# Side-chain substitutions in an antibody Fv against a DUF5071 domain-containing protein

The target is a DUF5071 domain-containing protein. Its site combines a lysine-rich loop, a second loop carrying aspartate and asparagine, and a helical surface rich in aromatic side chains.

Target sequence: MDIRELIPKHKKDFESIEKLKTLDLEELKLILPELLEWLQDMNWPIAREIQTILLHFPEDLTPHIRRIFRTSDGEWKYWILYSLLTDLPKHILIDLKPDLERINNYPTEDEKSSDLKYIVEDLLQRLE

Starting Fv: VH: EVQLVQSGAEVKKPGESLKISCKGSGYNLLVDLIGWVRQMPGKGLEWMGIIRILASKIRYSPSFQGQVTISADKSITTAYLQWSSLKASDTAMYYCARLLGTDYLAYWGQGTLVTVSS VL: DIVMTQTPLSSPVTLGQPASISCRSSQSLQDDYGNTYLSWLQQRPGQPPRLLIYDVSKRFSGVPDRFSGSGAGTDFTLKISRVEAEDVGVYYCMQSLQYPWTFGGGTKVEIK

Structure prediction before any mutation:
Amino acid sequence: MDIRELIPKHKKDFESIEKLKTLDLEELKLILPELLEWLQDMNWPIAREIQTILLHFPEDLTPHIRRIFRTSDGEWKYWILYSLLTDLPKHILIDLKPDLERINNYPTEDEKSSDLKYIVEDLLQRLE
Amino acid sequence: EVQLVQSGAEVKKPGESLKISCKGSGYNLLVDLIGWVRQMPGKGLEWMGIIRILASKIRYSPSFQGQVTISADKSITTAYLQWSSLKASDTAMYYCARLLGTDYLAYWGQGTLVTVSS
Amino acid sequence: DIVMTQTPLSSPVTLGQPASISCRSSQSLQDDYGNTYLSWLQQRPGQPPRLLIYDVSKRFSGVPDRFSGSGAGTDFTLKISRVEAEDVGVYYCMQSLQYPWTFGGGTKVEIK
Repeated sequence: MDIRELIPKHKKDFESIEKLKTLDLEELKLILPELLEWLQDMNWPIAREIQTILLHFPEDLTPHIRRIFRTSDGEWKYWILYSLLTDLPKHILIDLKPDLERINNYPTEDEKSSDLKYIVEDLLQRLE
Repeated sequence: EVQLVQSGAEVKKPGESLKISCKGSGYNLLVDLIGWVRQMPGKGLEWMGIIRILASKIRYSPSFQGQVTISADKSITTAYLQWSSLKASDTAMYYCARLLGTDYLAYWGQGTLVTVSS
Repeated sequence: DIVMTQTPLSSPVTLGQPASISCRSSQSLQDDYGNTYLSWLQQRPGQPPRLLIYDVSKRFSGVPDRFSGSGAGTDFTLKISRVEAEDVGVYYCMQSLQYPWTFGGGTKVEIK
């Protein structure tokens, strides 16, 4: 079976979610970017299931989260901060400290309009 | 528990402006998707539109496009419905509702009665 | 626009007897993935609407099991297995497949 066929196809694709739960870490790593796209809107019915799956592998998320922080999608950044980064272990969260400091000190327009400063300050304080 | 609290009843004259509010509260819930529904006296329900508060993205029913303004204040988790010039035909009960997921009007406010008369 | 047609307009029912409400859409409410975007609302006298049923047949939290929904495509039914006094009110079906979202005209359930 092609692992990419298990990427959810629509907002209510719980069938794919159940199959994703049977995969091991090596298989899930191949589609992490695509799974993170399902956290663009935590109102989507499957988004919390995807969040739970992703948090089983926190070590592998950092490069992909960094890539998200370089987009202009402030709403996606908002959901990533509130749904993933708040639950990351400190030793993994510290790898994102430079990115959090950039958002805190030099926010882009999308980051200003999504009100990211409060959560970013809170996460940075947690790392002190 | 999710609660939506709407602003109080309004009595207005034709030509006046009005802005009514729908404020969300909840201990761990982000109130992001709010729909607005009109119910004219003795009539059924009419979907007016929906706002995604975080993104400030709005979709209007064609019947209400250009007739009202839907807006929000993210900092206080409040959606608004606004008229620049009320008409007598705007007399109705106005409800806001938070969605279940992205598709169903699930958590309803208590309603705001707007009465427009000379 | 998807037109939603409800029948009957009024359903007087003896306490403890069943009630059945029909909703028909002008086109299928099913998307390309097989999901169907139909819900039922209840509005008791003097109260805001309340979600009863979503995804055709799923009861919303706190809704008694005497309420059930069924249907597919363009034809949907809400059933109340044993009507109680508190079930008096107007019932609306609603589609959320495509904008604008539209409601049926409502069915008044009353005790005779």

All structures and outcomes here are model predictions, and none comes from an experiment. H: and L: mark the binder's heavy and light chains, and unprefixed residues belong to the target. Numbering runs sequentially along each chain rather than following an antibody scheme.

## Glutamate in place of H:Leu54, valine in place of L:Asn35

Model output for this pair points to greatly impaired binding relative to the start. In the starting design, H:Leu54 of CDR-H2 rests against Glu75, Tyr78 and Trp79, while L:Asn35 of CDR-L1 hydrogen-bonds to His10 and touches Lys12. The candidate cannot be placed reliably. Repulsion from Glu75 and a lost hydrogen bond are both plausible costs, but their effects cannot be separated.

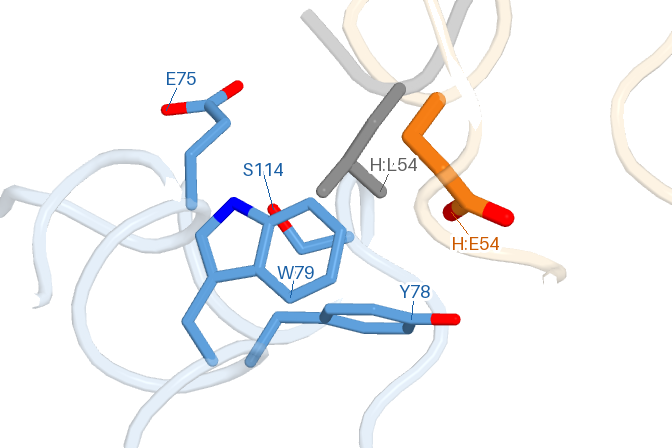
Glutamate (orange) in place of H:Leu54 (gray) is overlaid on the earlier pose, with target Glu75, Tyr78 and Trp79 in blue. Here and below, any dashes link polar atoms that lie close in one sampled model; some don't hold up in repeat predictions, and the text doesn't count them.

## Glutamine in place of H:Leu54

Here glutamine lowers predicted binding. No dependable pose emerges to compare with leucine's packing. Since glutamine is uncharged, polarity alone may be unwelcome against the rings of Tyr78 and Trp79.

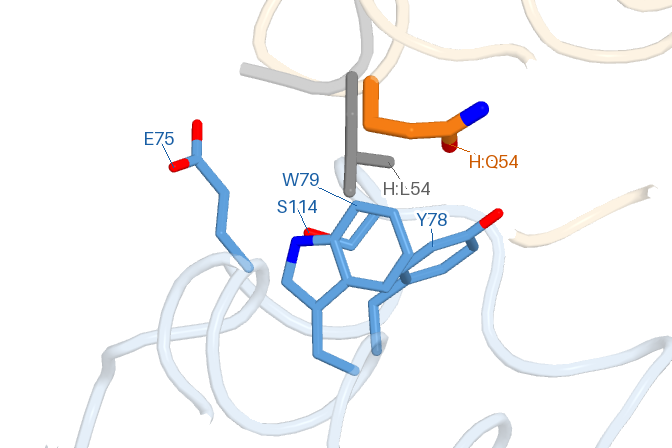
Glutamine in place of H:Leu54 is shown with Glu75, Tyr78 and Trp79.

## Tryptophan in place of H:Leu54

Scoring this candidate suggests poorer binding, so the start remains the running best. The pose is again uncertain. Tryptophan is hydrophobic but much bulkier than leucine, so the position seems to prefer a nonpolar side chain of moderate size.

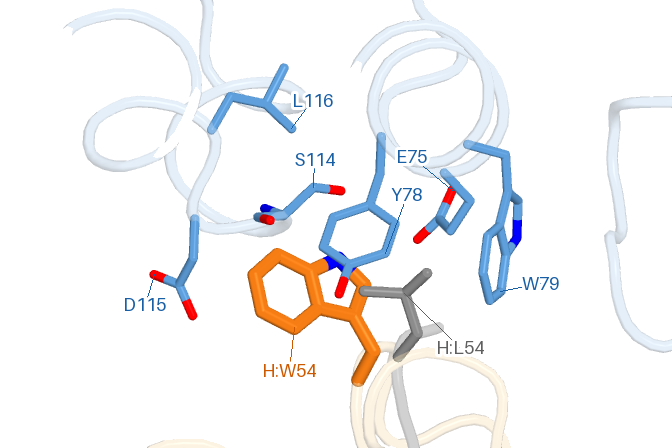
Tryptophan in place of H:Leu54 is overlaid on the earlier pose near Tyr78, Trp79 and Asp115.

## Aspartate in place of H:Thr102

With this CDR-H3 substitution, the modelled interaction is reinforced, and the candidate becomes the running best. Threonine hydrogen-bonds to Lys11 and lies against Asn43 and Trp44. Aspartate gives up Trp44 but forms a salt bridge with Lys11 and a backbone-to-backbone hydrogen bond with Asn43. Elsewhere, L:Tyr37 gains contact with Lys11 and H:Leu54 loses Glu75. Pairing with the lysine apparently outweighs having the like charge of Asp41 nearby.

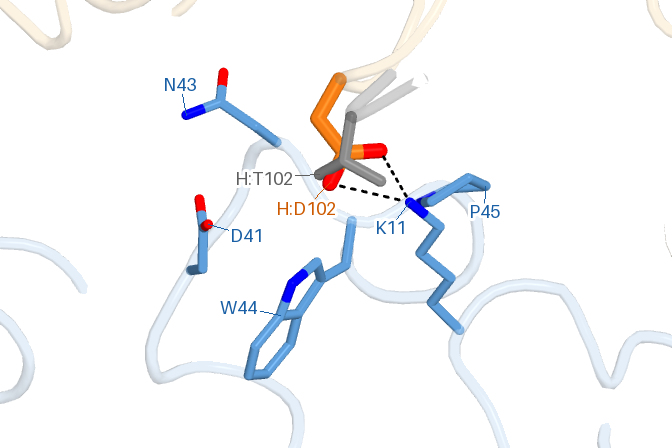
Aspartate in place of H:Thr102 is shown with Lys11, Asp41, Asn43 and Trp44.

## Leucine in place of H:Asp103

As far as predicted binding goes, leucine here is highly detrimental. The CDR-H3 aspartate forms salt bridges with Lys11 and Lys12, which leucine cannot do. The model finds no convincing arrangement, and the missing charge is the likely cause.

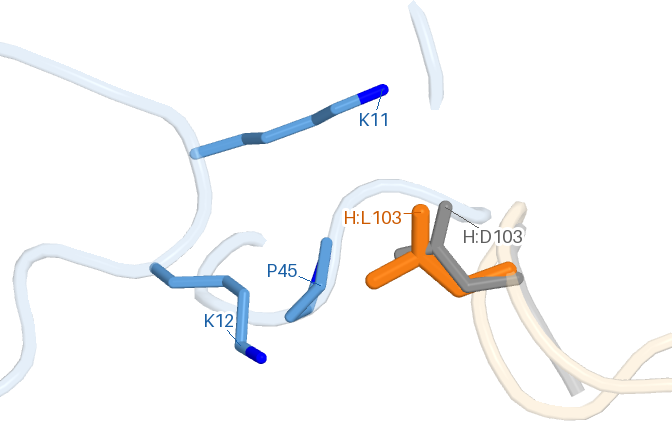
Leucine in place of H:Asp103 is shown with Lys11, Lys12 and Pro45.

## Tryptophan in place of L:Tyr37, serine in place of L:Asp55

The model reports severely impaired binding for this pair. In the running best, L:Tyr37 of CDR-L1 lies against Lys11 and Lys12, and L:Asp55 of CDR-L2 pairs with the charge of Lys12. The candidate's contacts are uncertain, and added bulk, lost charge or both could be responsible.

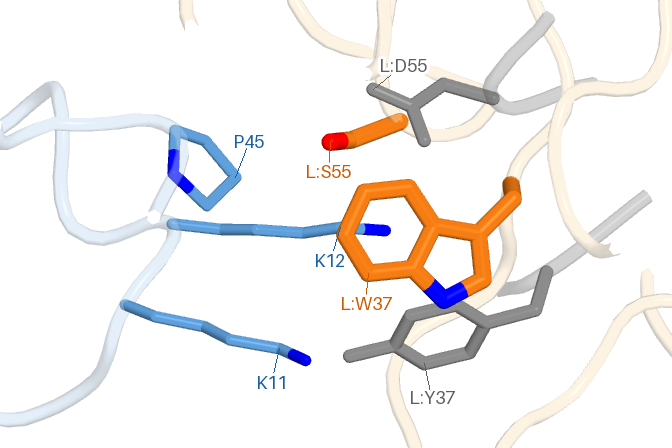
Tryptophan in place of L:Tyr37 and serine in place of L:Asp55 are shown with Lys11, Lys12 and Pro45.

## Serine in place of H:Asn28

Here serine keeps predicted binding roughly steady. Neither side chain makes lasting contact with the target from this CDR-H1 position, which probably explains the indifference. The running best keeps asparagine.

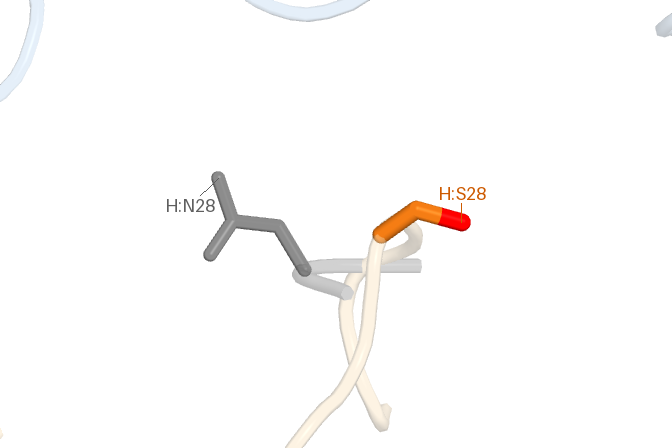
Serine in place of H:Asn28 is shown with the old binder laid onto the new pose and no target residue close enough to draw.

## Histidine in place of H:Asp32

Scoring this CDR-H1 substitution suggests poorer binding. Aspartate hydrogen-bonds to Asn43 and touches Trp79, although it sits close to the negative Asp41. Histidine trades those contacts for a hydrogen bond to Tyr78, and H:Leu54 loses touch with Trp79. Relieving the repulsion seems not to repay the losses, and aspartate stays.

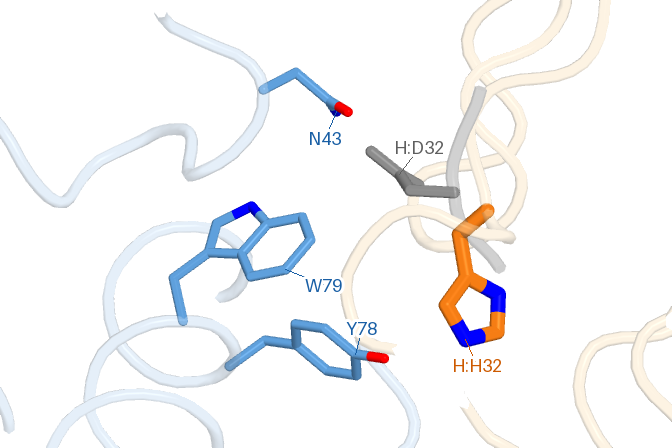
Histidine in place of H:Asp32 is shown with Asn43, Tyr78 and Trp79.

## Proline in place of H:Ala55

Due to this CDR-H2 substitution, the computed interaction is greatly reinforced, giving a new running best. Alanine touches only Glu75, whereas proline also reaches Tyr78 and Trp79. H:Val31 gains packing against Trp79 and Tyr82 plus a backbone hydrogen bond to Asn43, while H:Asp32 loses its bond to Asn43 and H:Leu54 leaves Trp79. Proline rings often sit well against aromatic faces, and the restricted backbone may also steady the loop.

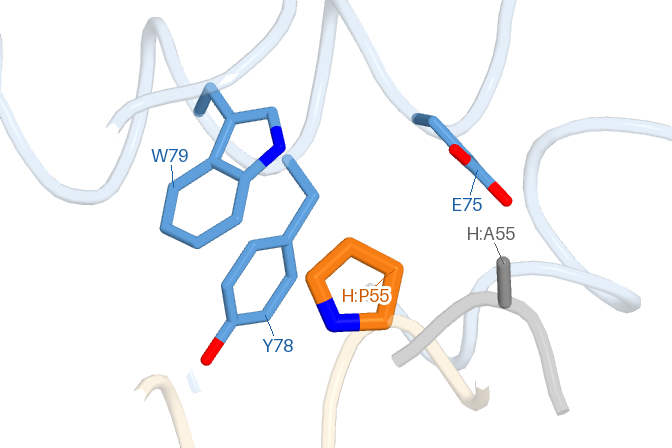
Proline in place of H:Ala55 is shown with Glu75, Tyr78 and Trp79.

## Histidine in place of H:Val31, tyrosine in place of H:Leu33

For predicted binding, this CDR-H1 pair is beneficial, and both substitutions join the running best. Histidine keeps valine's backbone bond to Asn43 and its packing against Tyr78, Trp79 and Tyr82, and adds a hydrogen bond to Tyr78. Tyrosine keeps leucine's contact with Asn43 and adds a hydrogen bond to Asp41.

Elsewhere, L:Tyr33 gains Lys9, while Asn43 loses its hydrogen bonds to H:Arg52 and H:Asp102 and its packing with the latter. Adding polar bonds while preserving packing at the substituted positions may explain the gain, though neither substitution can be credited alone.

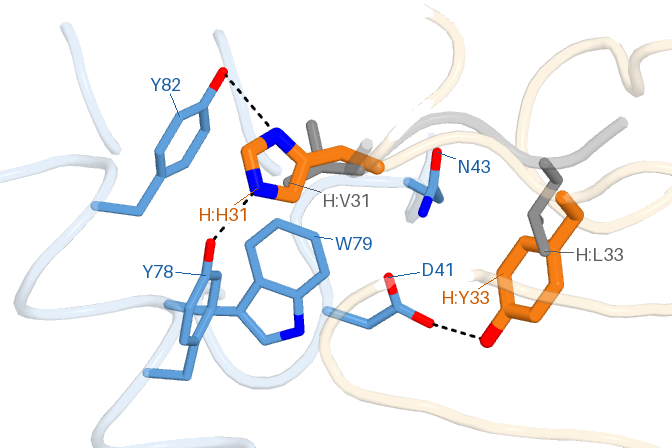
Histidine in place of H:Val31 and tyrosine in place of H:Leu33 are shown with Asp41, Asn43, Tyr78, Trp79 and Tyr82.

## Tryptophan in place of H:Arg52, glutamate in place of L:Tyr37

Model output for this candidate indicates sharply impaired binding. H:Arg52 of CDR-H2 forms salt bridges with Asp41 and Glu75 while leaning on Trp79, and tryptophan cannot supply that charge. Glutamate removes the ring that lies against Lys11 and Lys12. With no trustworthy pose, either loss remains a possible cause.

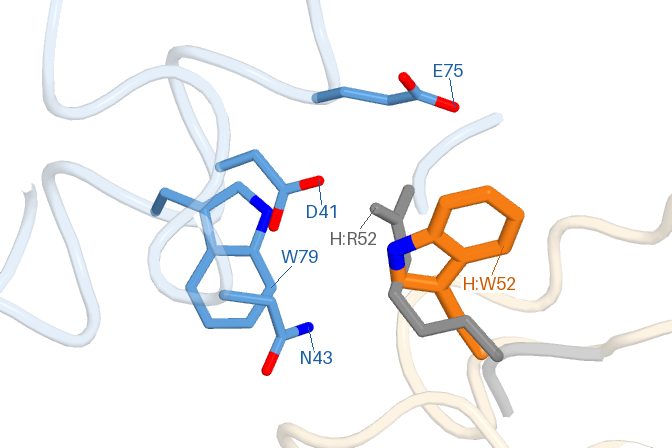
Tryptophan in place of H:Arg52 is shown with Asp41, Asn43, Glu75 and Trp79.

## Histidine in place of H:Arg52, glutamate in place of L:Asp55

Here the pair lowers predicted binding steeply. Histidine still touches Trp79 and hydrogen-bonds to Asn43, but the salt bridges to Asp41 and Glu75 disappear. Glutamate preserves the bridge to Lys12, while H:Asp102 and L:Tyr37 stop packing against Lys11. Losing arginine looks like the larger cost, although this candidate does not isolate it.

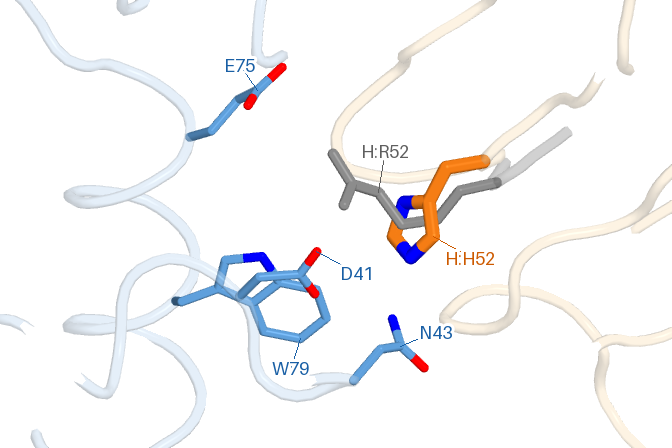
Histidine in place of H:Arg52 is shown with Asp41, Asn43, Glu75 and Trp79.

## Lysine in place of H:Arg52

Scoring lysine suggests much poorer binding. Despite its positive charge, it forms neither of arginine's salt bridges and only grazes Asn43, Glu75 and Trp79. H:Asp102 also loses its packing against Lys11. The position probably needs arginine's reach and its broad, flat guanidinium group, which can span separate carboxylates.

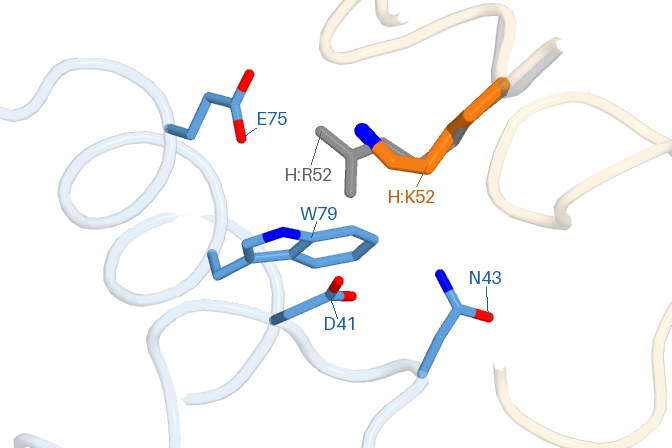
Lysine in place of H:Arg52 is shown with Asp41, Asn43, Glu75 and Trp79.

## Tryptophan in place of L:Asp55

With tryptophan here, the modelled interaction is undermined. The salt bridge to Lys12 gives way to packing against Lys12, Phe14 and Pro45, and H:Asp102 no longer nestles against Lys11. The wider contact apparently cannot make up for the charge pair.

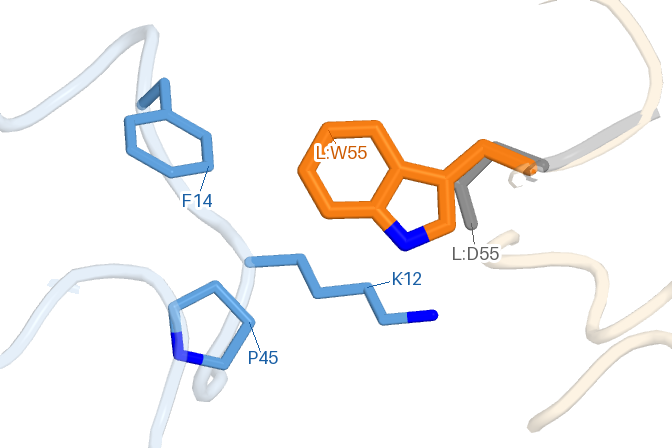
Tryptophan in place of L:Asp55 is shown with Lys12, Phe14 and Pro45.

## Leucine in place of L:Asp55

As far as expected binding goes, leucine is detrimental. It touches Lys12 without balancing its charge, while L:Asn35 loses packing against Lys12 and L:Tyr37 against Lys11. Leucine is much closer to aspartate in size than tryptophan is, which points to lost charge as the shared problem.

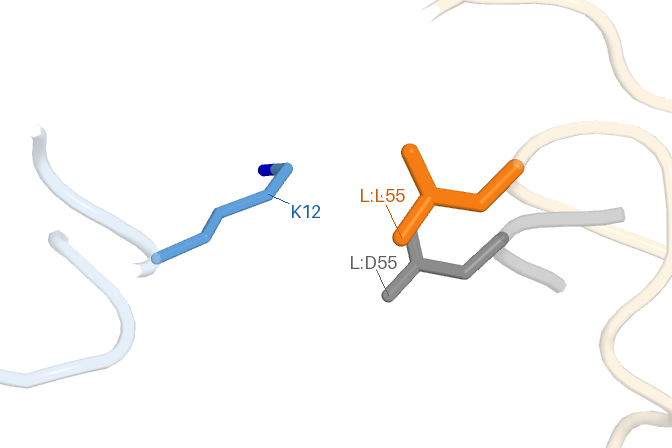
Leucine in place of L:Asp55 is shown with Lys12.

## The overall best and what this target wants

The best candidate carries histidine in place of H:Val31, tyrosine in place of H:Leu33, proline in place of H:Ala55 and aspartate in place of H:Thr102. Its predicted binding is far better than that of the start.

Final Fv: VH: EVQLVQSGAEVKKPGESLKISCKGSGYNLLHDYIGWVRQMPGKGLEWMGIIRILPSKIRYSPSFQGQVTISADKSITTAYLQWSSLKASDTAMYYCARLLGDDYLAYWGQGTLVTVSS VL: DIVMTQTPLSSPVTLGQPASISCRSSQSLQDDYGNTYLSWLQQRPGQPPRLLIYDVSKRFSGVPDRFSGSGAGTDFTLKISRVEAEDVGVYYCMQSLQYPWTFGGGTKVEIK

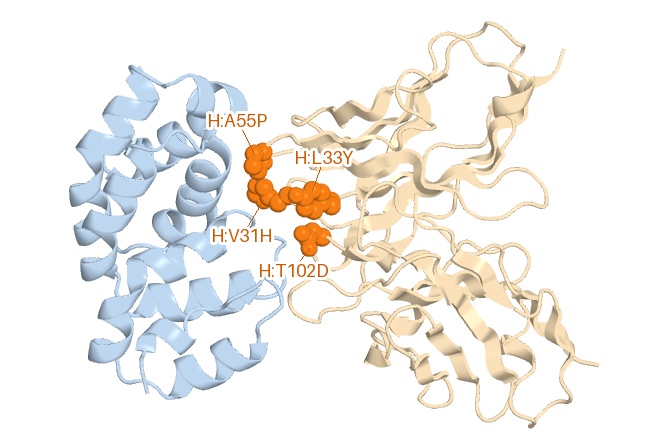
The final complex is shown with the target pale blue, the binder pale orange and the side chains that differ from the start as orange spheres.

At the lysine-rich loop, the predictions favor carboxylates: H:Asp102, H:Asp103 and L:Asp55 pair with Lys11 or Lys12, with L:Tyr33, L:Asn35 and L:Tyr37 lining the same loop. On the aromatic helix, they favor close packing from H:Pro55 and a medium-sized nonpolar residue such as H:Leu54. Between these regions, they favor H:Arg52 spanning Asp41 and Glu75, along with H:His31 and H:Tyr33, which as a pair combine packing with hydrogen bonds.

The predictions argue against replacing H:Arg52, even with lysine, and against trading the lysine-facing aspartates for hydrophobic residues. They also disfavor polar or oversized side chains in place of H:Leu54, and histidine in place of H:Asp32.